Side-chain swaps in a minibinder against a Kyrpidia DUF1659 protein

The target is a DUF1659 domain-containing protein from Kyrpidia.

Target sequence: MVQPNPNSVSLVLVYQVGTTPTGDPVLRRQTYRGIKPGVSPDNLYAAAELIAGLQIHPVYEVDRSEVDELLKQ

Starting binder: SEEEEEEFGPGEPELEDMDEEDMKKFIKALRKEAKKIRKRVKKLKGYKPPEVGVIYNKKKKTIRIRQVYEPKDDKDEDKKEIEIIIEIKLN

All structures here, and the binding outcomes drawn from them, are computed rather than measured.

The first candidate, p.Val52Leu, is predicted to lower affinity. Val52, on the binder's second strand, rests against target Leu54 and Gln55. Leucine keeps only the Leu54 contact, and binder Asp19 slips off target Lys36. Valine's compact, beta-branched shape may suit this strand position better, and it stays.

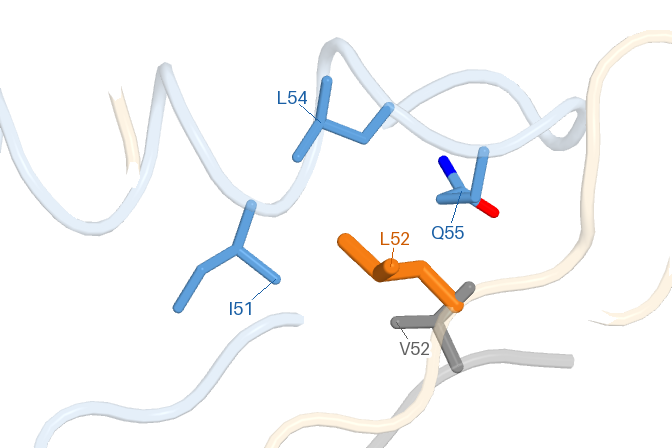
Binder p.Val52Leu, with the old side chain in gray, the new one in orange, and target Ile51, Leu54 and Gln55 in blue. These views use one predicted model apiece and draw its polar contacts as dashes; the discussion ignores those that don't recur across predictions.

In terms of predicted binding, p.Phe8Trp/p.Glu16Asp makes the binder superior to the starting design. Both swaps lie in loops. Phe8 leans on target Gln30, whereas tryptophan only grazes Arg29 and Gln30, and either acid at position 16 just brushes target Arg33 and Gly34. Elsewhere, backbone hydrogen bonds appear from binder Met18 to target Gly34 and from binder Val54 to target Tyr32. The benefit may be indirect, and neither swap can be credited alone. Both are carried forward.

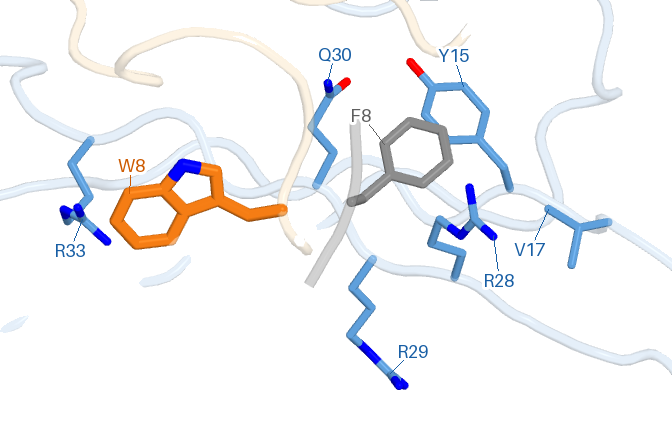
Binder p.Phe8Trp with target Tyr15, Arg28, Arg29, Gln30 and Arg33.

Compared with the best design so far, p.Pro13Lys/p.Lys24Met produces looser predicted binding. On the binder's first strand, Pro13 lies against target Tyr32. Lysine also reaches Gln30 and Thr31 and, having the amide hydrogen that proline lacks, bonds to the backbone of target Arg33. Position 24 hardly meets target Asn43 in either form. However, binder Glu51 loses its salt bridge to target Arg28, and binder Val54 loses its hydrogen bond to target Tyr32 and its contact with Ile51. These losses may outweigh the gains, and the pair is dropped.

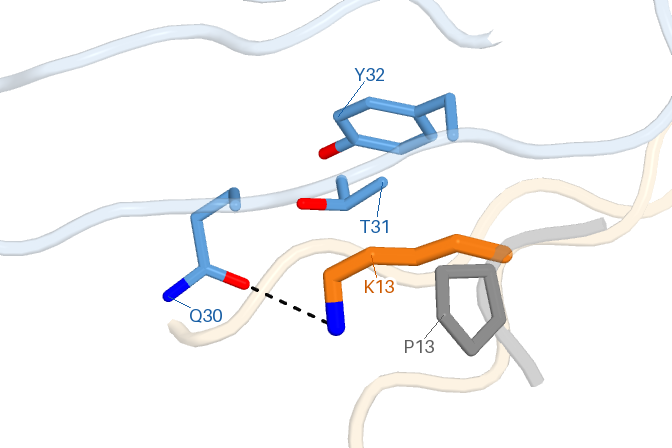
Binder p.Pro13Lys with target Gln30, Thr31 and Tyr32.

The binder with p.Glu20Trp/p.Lys24Arg is a far weaker predicted hit than the best design so far. Glu20, on the binder's helix, hydrogen-bonds to target Ser40, including its backbone, and to Asn43. Tryptophan cannot accept those bonds and merely skims Val39 and Asn43, while Arg24 finds no lasting partner. Further along the helix, Phe26 and Ile27 lose target Ala47 and Asn43, respectively. Removing a polar anchor is the likely cause, though the swaps are not tested separately. Neither is kept.

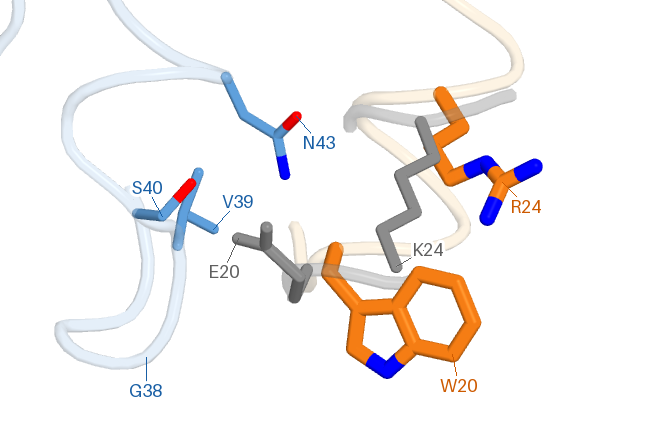
Binder p.Glu20Trp/p.Lys24Arg with target Gly38, Val39, Ser40 and Asn43.

Candidate p.Glu20Asp/p.Val54Ile is modelled as affinity-lowering. The shorter acid still bonds to target Asn43 and the Ser40 backbone but gives up glutamate's other bond to Ser40. On the second strand, isoleucine keeps valine's packing against target Tyr32 and Ile51 but not its backbone hydrogen bond to Tyr32. Binder Val52 also lets go of target Gln30 and Gln55. Too little reach at one site or too much bulk at the other could be responsible, and both swaps are discarded.

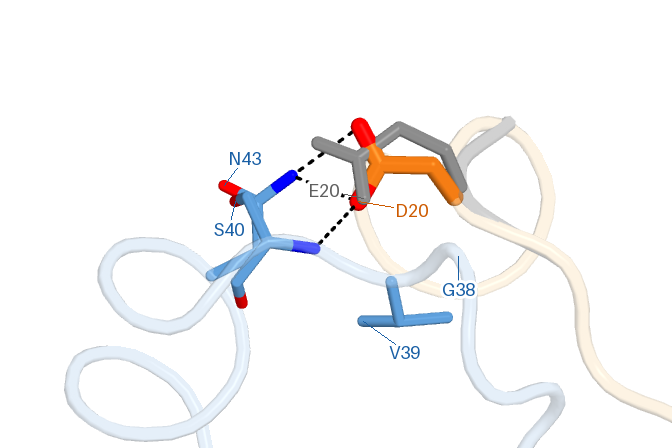
Binder p.Glu20Asp with target Gly38, Val39, Ser40 and Asn43.

For binding the target, p.Asp19Glu is expected to leave the binder on par with the best design so far. Aspartate in this loop sits at the fringe of target Lys36 and Val39, and the longer glutamate settles against Lys36. That contact brings no evident advantage, so Asp19 remains.

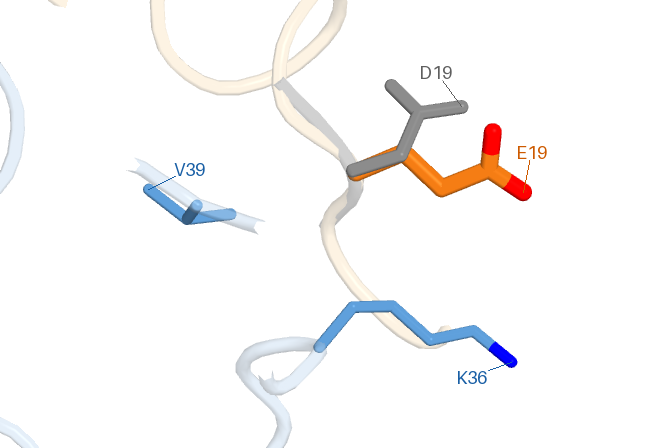
Binder p.Asp19Glu with target Lys36 and Val39.

The swap p.Leu15Gln gives looser computed binding than the best design so far. From its loop, Leu15 nestles against target Tyr32 and Ile35 and pairs with the backbone of Arg33. Glutamine holds none of these contacts, the binder shifts on the target, and binder Asp17 loses its backbone bond to target Gly34. A polar amide is probably a poor match for this hydrophobic patch. Leucine is retained.

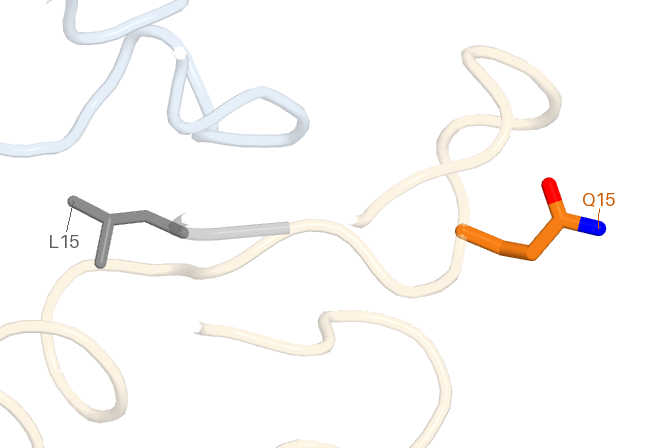
Binder p.Leu15Gln, with the old binder overlaid on the new pose and no target residue near enough to draw.

With p.Asp17Trp/p.Met18Trp, the binder is predicted to be a weaker hit. The original loop residues bond to the backbone of target Gly34 and Lys36, and Asp17 forms a salt bridge with Lys36. The tryptophans keep the backbone bonds of position 18 and spread over target Asn7, Ser8 and Gly34 through Lys36, but position 17 loses its polar links. Binder Pro13 and Leu15 also leave target Tyr32, and Leu15 unpairs from target Arg33. The added bulk seems to cost more than it covers, and the pair is set aside.

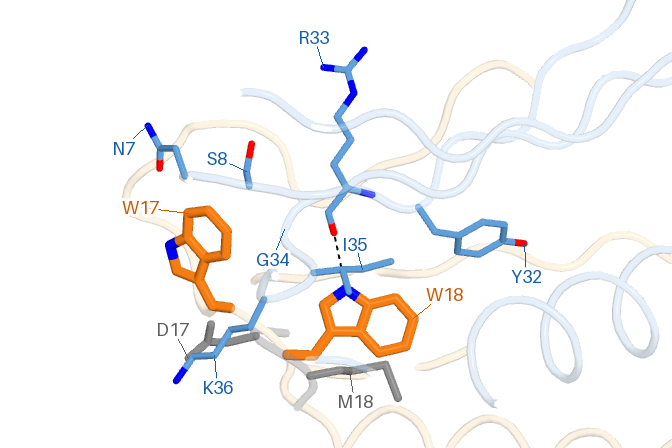
Binder p.Asp17Trp/p.Met18Trp with target Asn7, Ser8 and Tyr32 through Lys36.

Candidate p.Pro13Tyr is predicted to enhance affinity. Where proline only rests on target Tyr32, tyrosine lies against both Gln30 and Tyr32 and pairs with the backbones of Thr31 and Arg33. Binder Gly11 also gains a backbone bond to target Thr31, although binder Val54 stops packing against target Tyr32. Lysine freed this backbone too, in a pair of swaps that fared worse, so the aromatic ring or the longer stretch of pairing may make the difference. Tyr13 is carried forward.

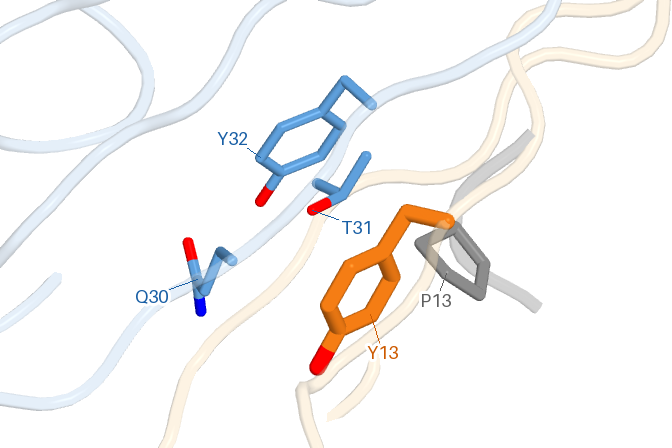
Binder p.Pro13Tyr with target Gln30, Thr31 and Tyr32.

In modelled binding, p.Met23Trp/p.Val54Ile makes the binder far inferior to the best design so far. Met23, on the helix, fits among target Ile35, Val39 and Asn43. Tryptophan reaches further, to Leu11, Leu44 and Ala47, but binder Glu20 loses a hydrogen bond to target Ser40. Ile54 keeps target Ile51 and again lacks valine's backbone bond to Tyr32. The large ring may nudge the helix out of place, though its effect cannot be separated from the isoleucine's. Neither swap is kept.

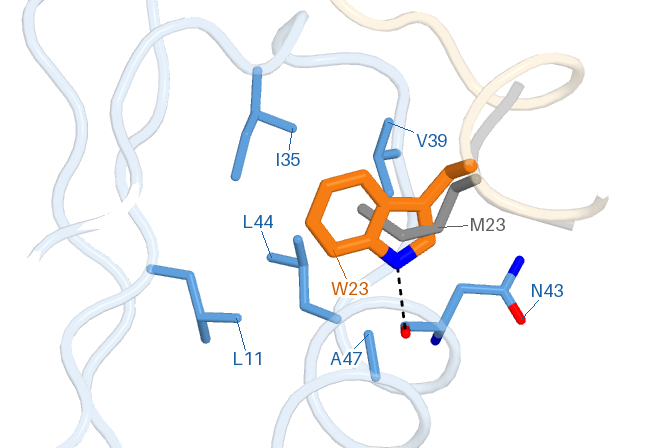
Binder p.Met23Trp with target Leu11, Ile35, Val39, Asn43, Leu44 and Ala47.

Set against the best design so far, p.Glu14Asp/p.Leu30Ile produces roughly equivalent predicted binding. On the first strand, aspartate forms a salt bridge with target Arg33, which glutamate only brushes in this comparison. On the helix, position 30 trades target Leu50 for Leu54. These conservative swaps may each matter little or may offset one another, and the design stays as it is.

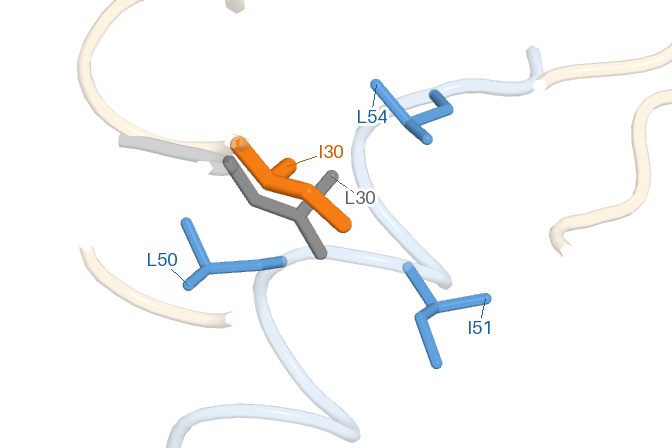
Binder p.Leu30Ile with target Leu50, Ile51 and Leu54.

Candidate p.Glu33Thr is computed to preserve affinity. Neither residue at this position on the binder's helix makes lasting contact with the target, which plausibly explains the indifference. Glu33 stays.

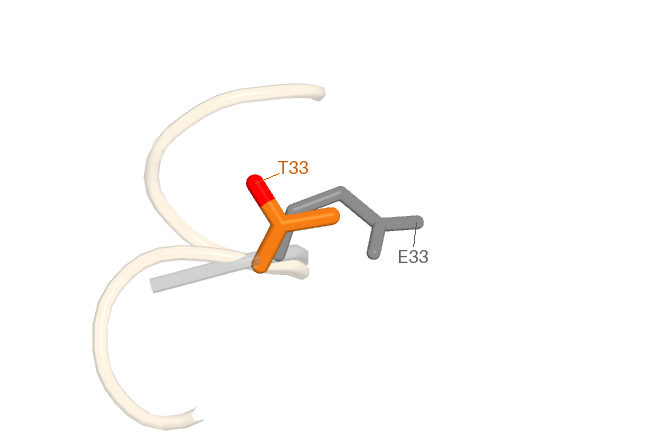
Binder p.Glu33Thr, with no target residue near enough to draw.

As for predicted binding, p.Lys48Tyr/p.Pro49Ile makes the binder superior to the best design so far. In this loop, Lys48 has no stable partner and Pro49 rests on target Ile56. Tyrosine now covers Ile56, while isoleucine lies against target Gln55 and bonds to the Ile56 backbone. Binder Val52 gains target Ile51, and binder Gln67 bonds to the backbone of target Leu54. Hydrophobic cover and a freed backbone amide probably both help, though neither is tested alone. Both swaps are carried forward.

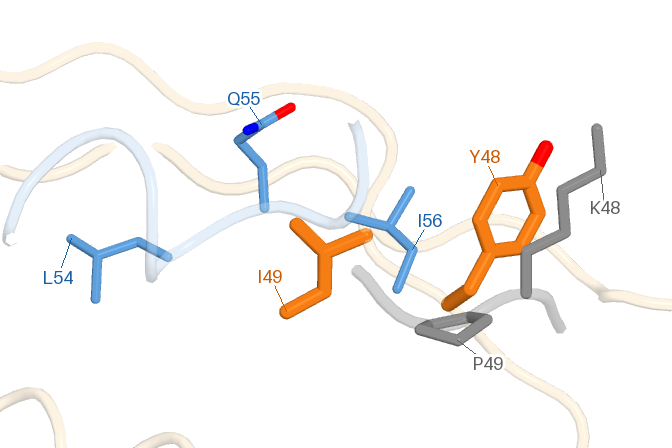
Binder p.Lys48Tyr/p.Pro49Ile with target Leu54, Gln55 and Ile56, the old binder overlaid on the new pose.

Relative to the best design so far, p.Met23Phe/p.Ile27Val is expected to loosen binding. Phenylalanine adds target Leu44 and Ala47 to methionine's contacts, while the smaller valine keeps Ala47 but loses Asn43 and Leu50. Binder Phe26 comes off target Ala47 and Ile51, and binder Glu20 loses a bond to target Ser40, as it did with Trp23. An aromatic ring at position 23 may unsettle the helix, but the valine could also contribute. The pair is dropped.

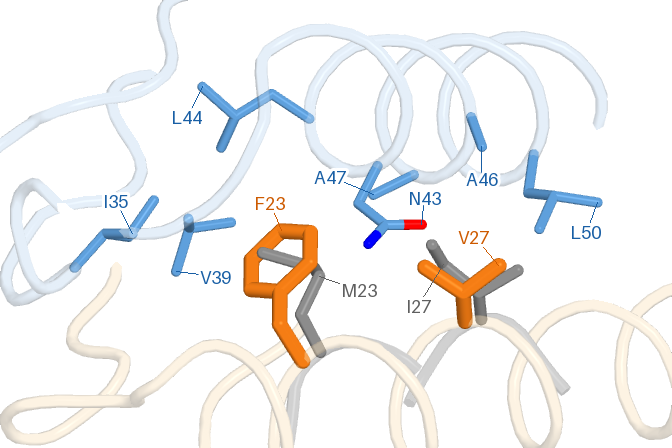
Binder p.Met23Phe/p.Ile27Val with target Ile35, Val39, Asn43, Leu44, Ala47 and Leu50.

The binder carrying p.Asp78Lys/p.Lys79Leu is a weaker hit in the predictions. Neither loop position holds on to the target before or after, and the only change is that binder Val52 loses target Ile51. The contacts do not clearly explain the result, and the swaps are not kept.

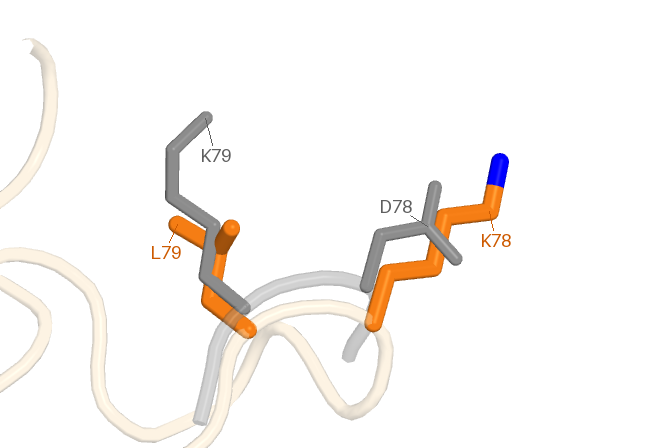
Binder p.Asp78Lys/p.Lys79Leu, with the old binder overlaid on the new pose and no target residue near enough to draw.

Candidate p.Asp17Asn/p.Pro50Asp is modelled as affinity-preserving. Neutral asparagine keeps the backbone bond to target Gly34 but loses the packing and salt bridge with Lys36. At loop position 50, where proline only skims the target, aspartate forms a salt bridge with Arg28 and hydrogen-bonds to Arg28 and His57. Binder Phe26 and Val52 lose target Ile51, and Phe26 also loses target Ala47. Gains and losses appear to cancel, and neither swap is adopted.

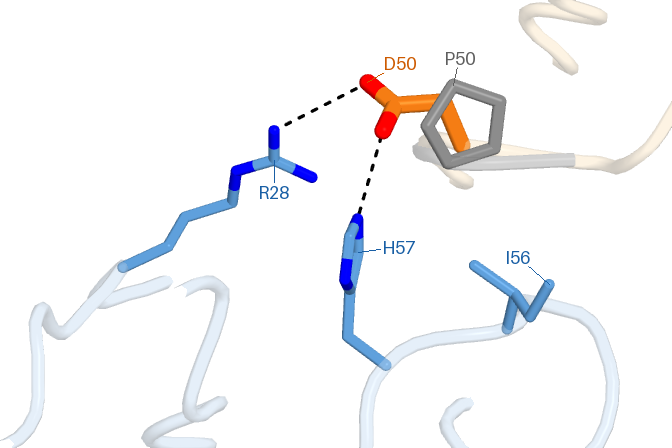
Binder p.Pro50Asp with target Arg28, Ile56 and His57.

The best design overall carries p.Phe8Trp/p.Pro13Tyr/p.Glu16Asp/p.Lys48Tyr/p.Pro49Ile. It is predicted to bind far better than the starting design, and its interface is modelled with confidence.

Final binder: SEEEEEEWGPGEYELDDMDEEDMKKFIKALRKEAKKIRKRVKKLKGYYIPEVGVIYNKKKKTIRIRQVYEPKDDKDEDKKEIEIIIEIKLN

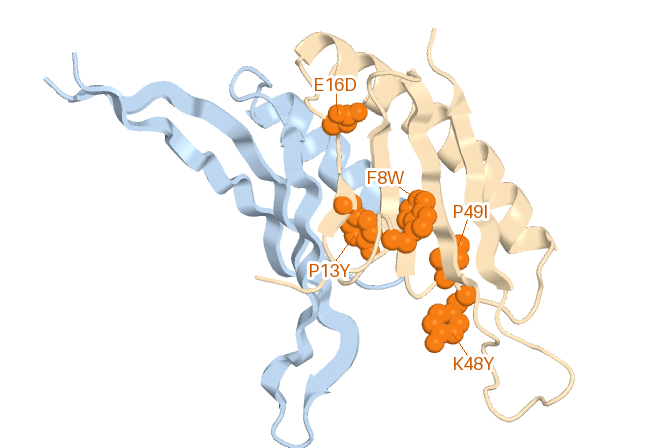
The whole final complex, with the target in pale blue, the binder in pale orange and the side chains that differ from the start as orange spheres.

The predictions favor a binder whose residues 11 to 18 pair with the target backbone from Thr31 to Lys36. That stretch does well with tyrosine at 13, hydrophobic leucine at 15, and acids facing target Arg33 and Lys36. On the binder's helix, they favor glutamate at 20 to reach target Ser40 and Asn43, flexible methionine at 23, and hydrophobic residues at 26, 27 and 30 over target Ala47, Leu50 and Ile51. Tyrosine at 48 and isoleucine at 49 together suit target Gln55 and Ile56, with compact valines at binder positions 52 and 54.

They disfavor a polar residue at 15 and leucine at 52. Judging from paired swaps only, they also disfavor tryptophans at 17 and 18, a shorter or bulkier residue at 20, aromatic rings at 23 and isoleucine at 54. Extra contact at one site tends not to pay when existing hydrogen bonds and packing are lost around it.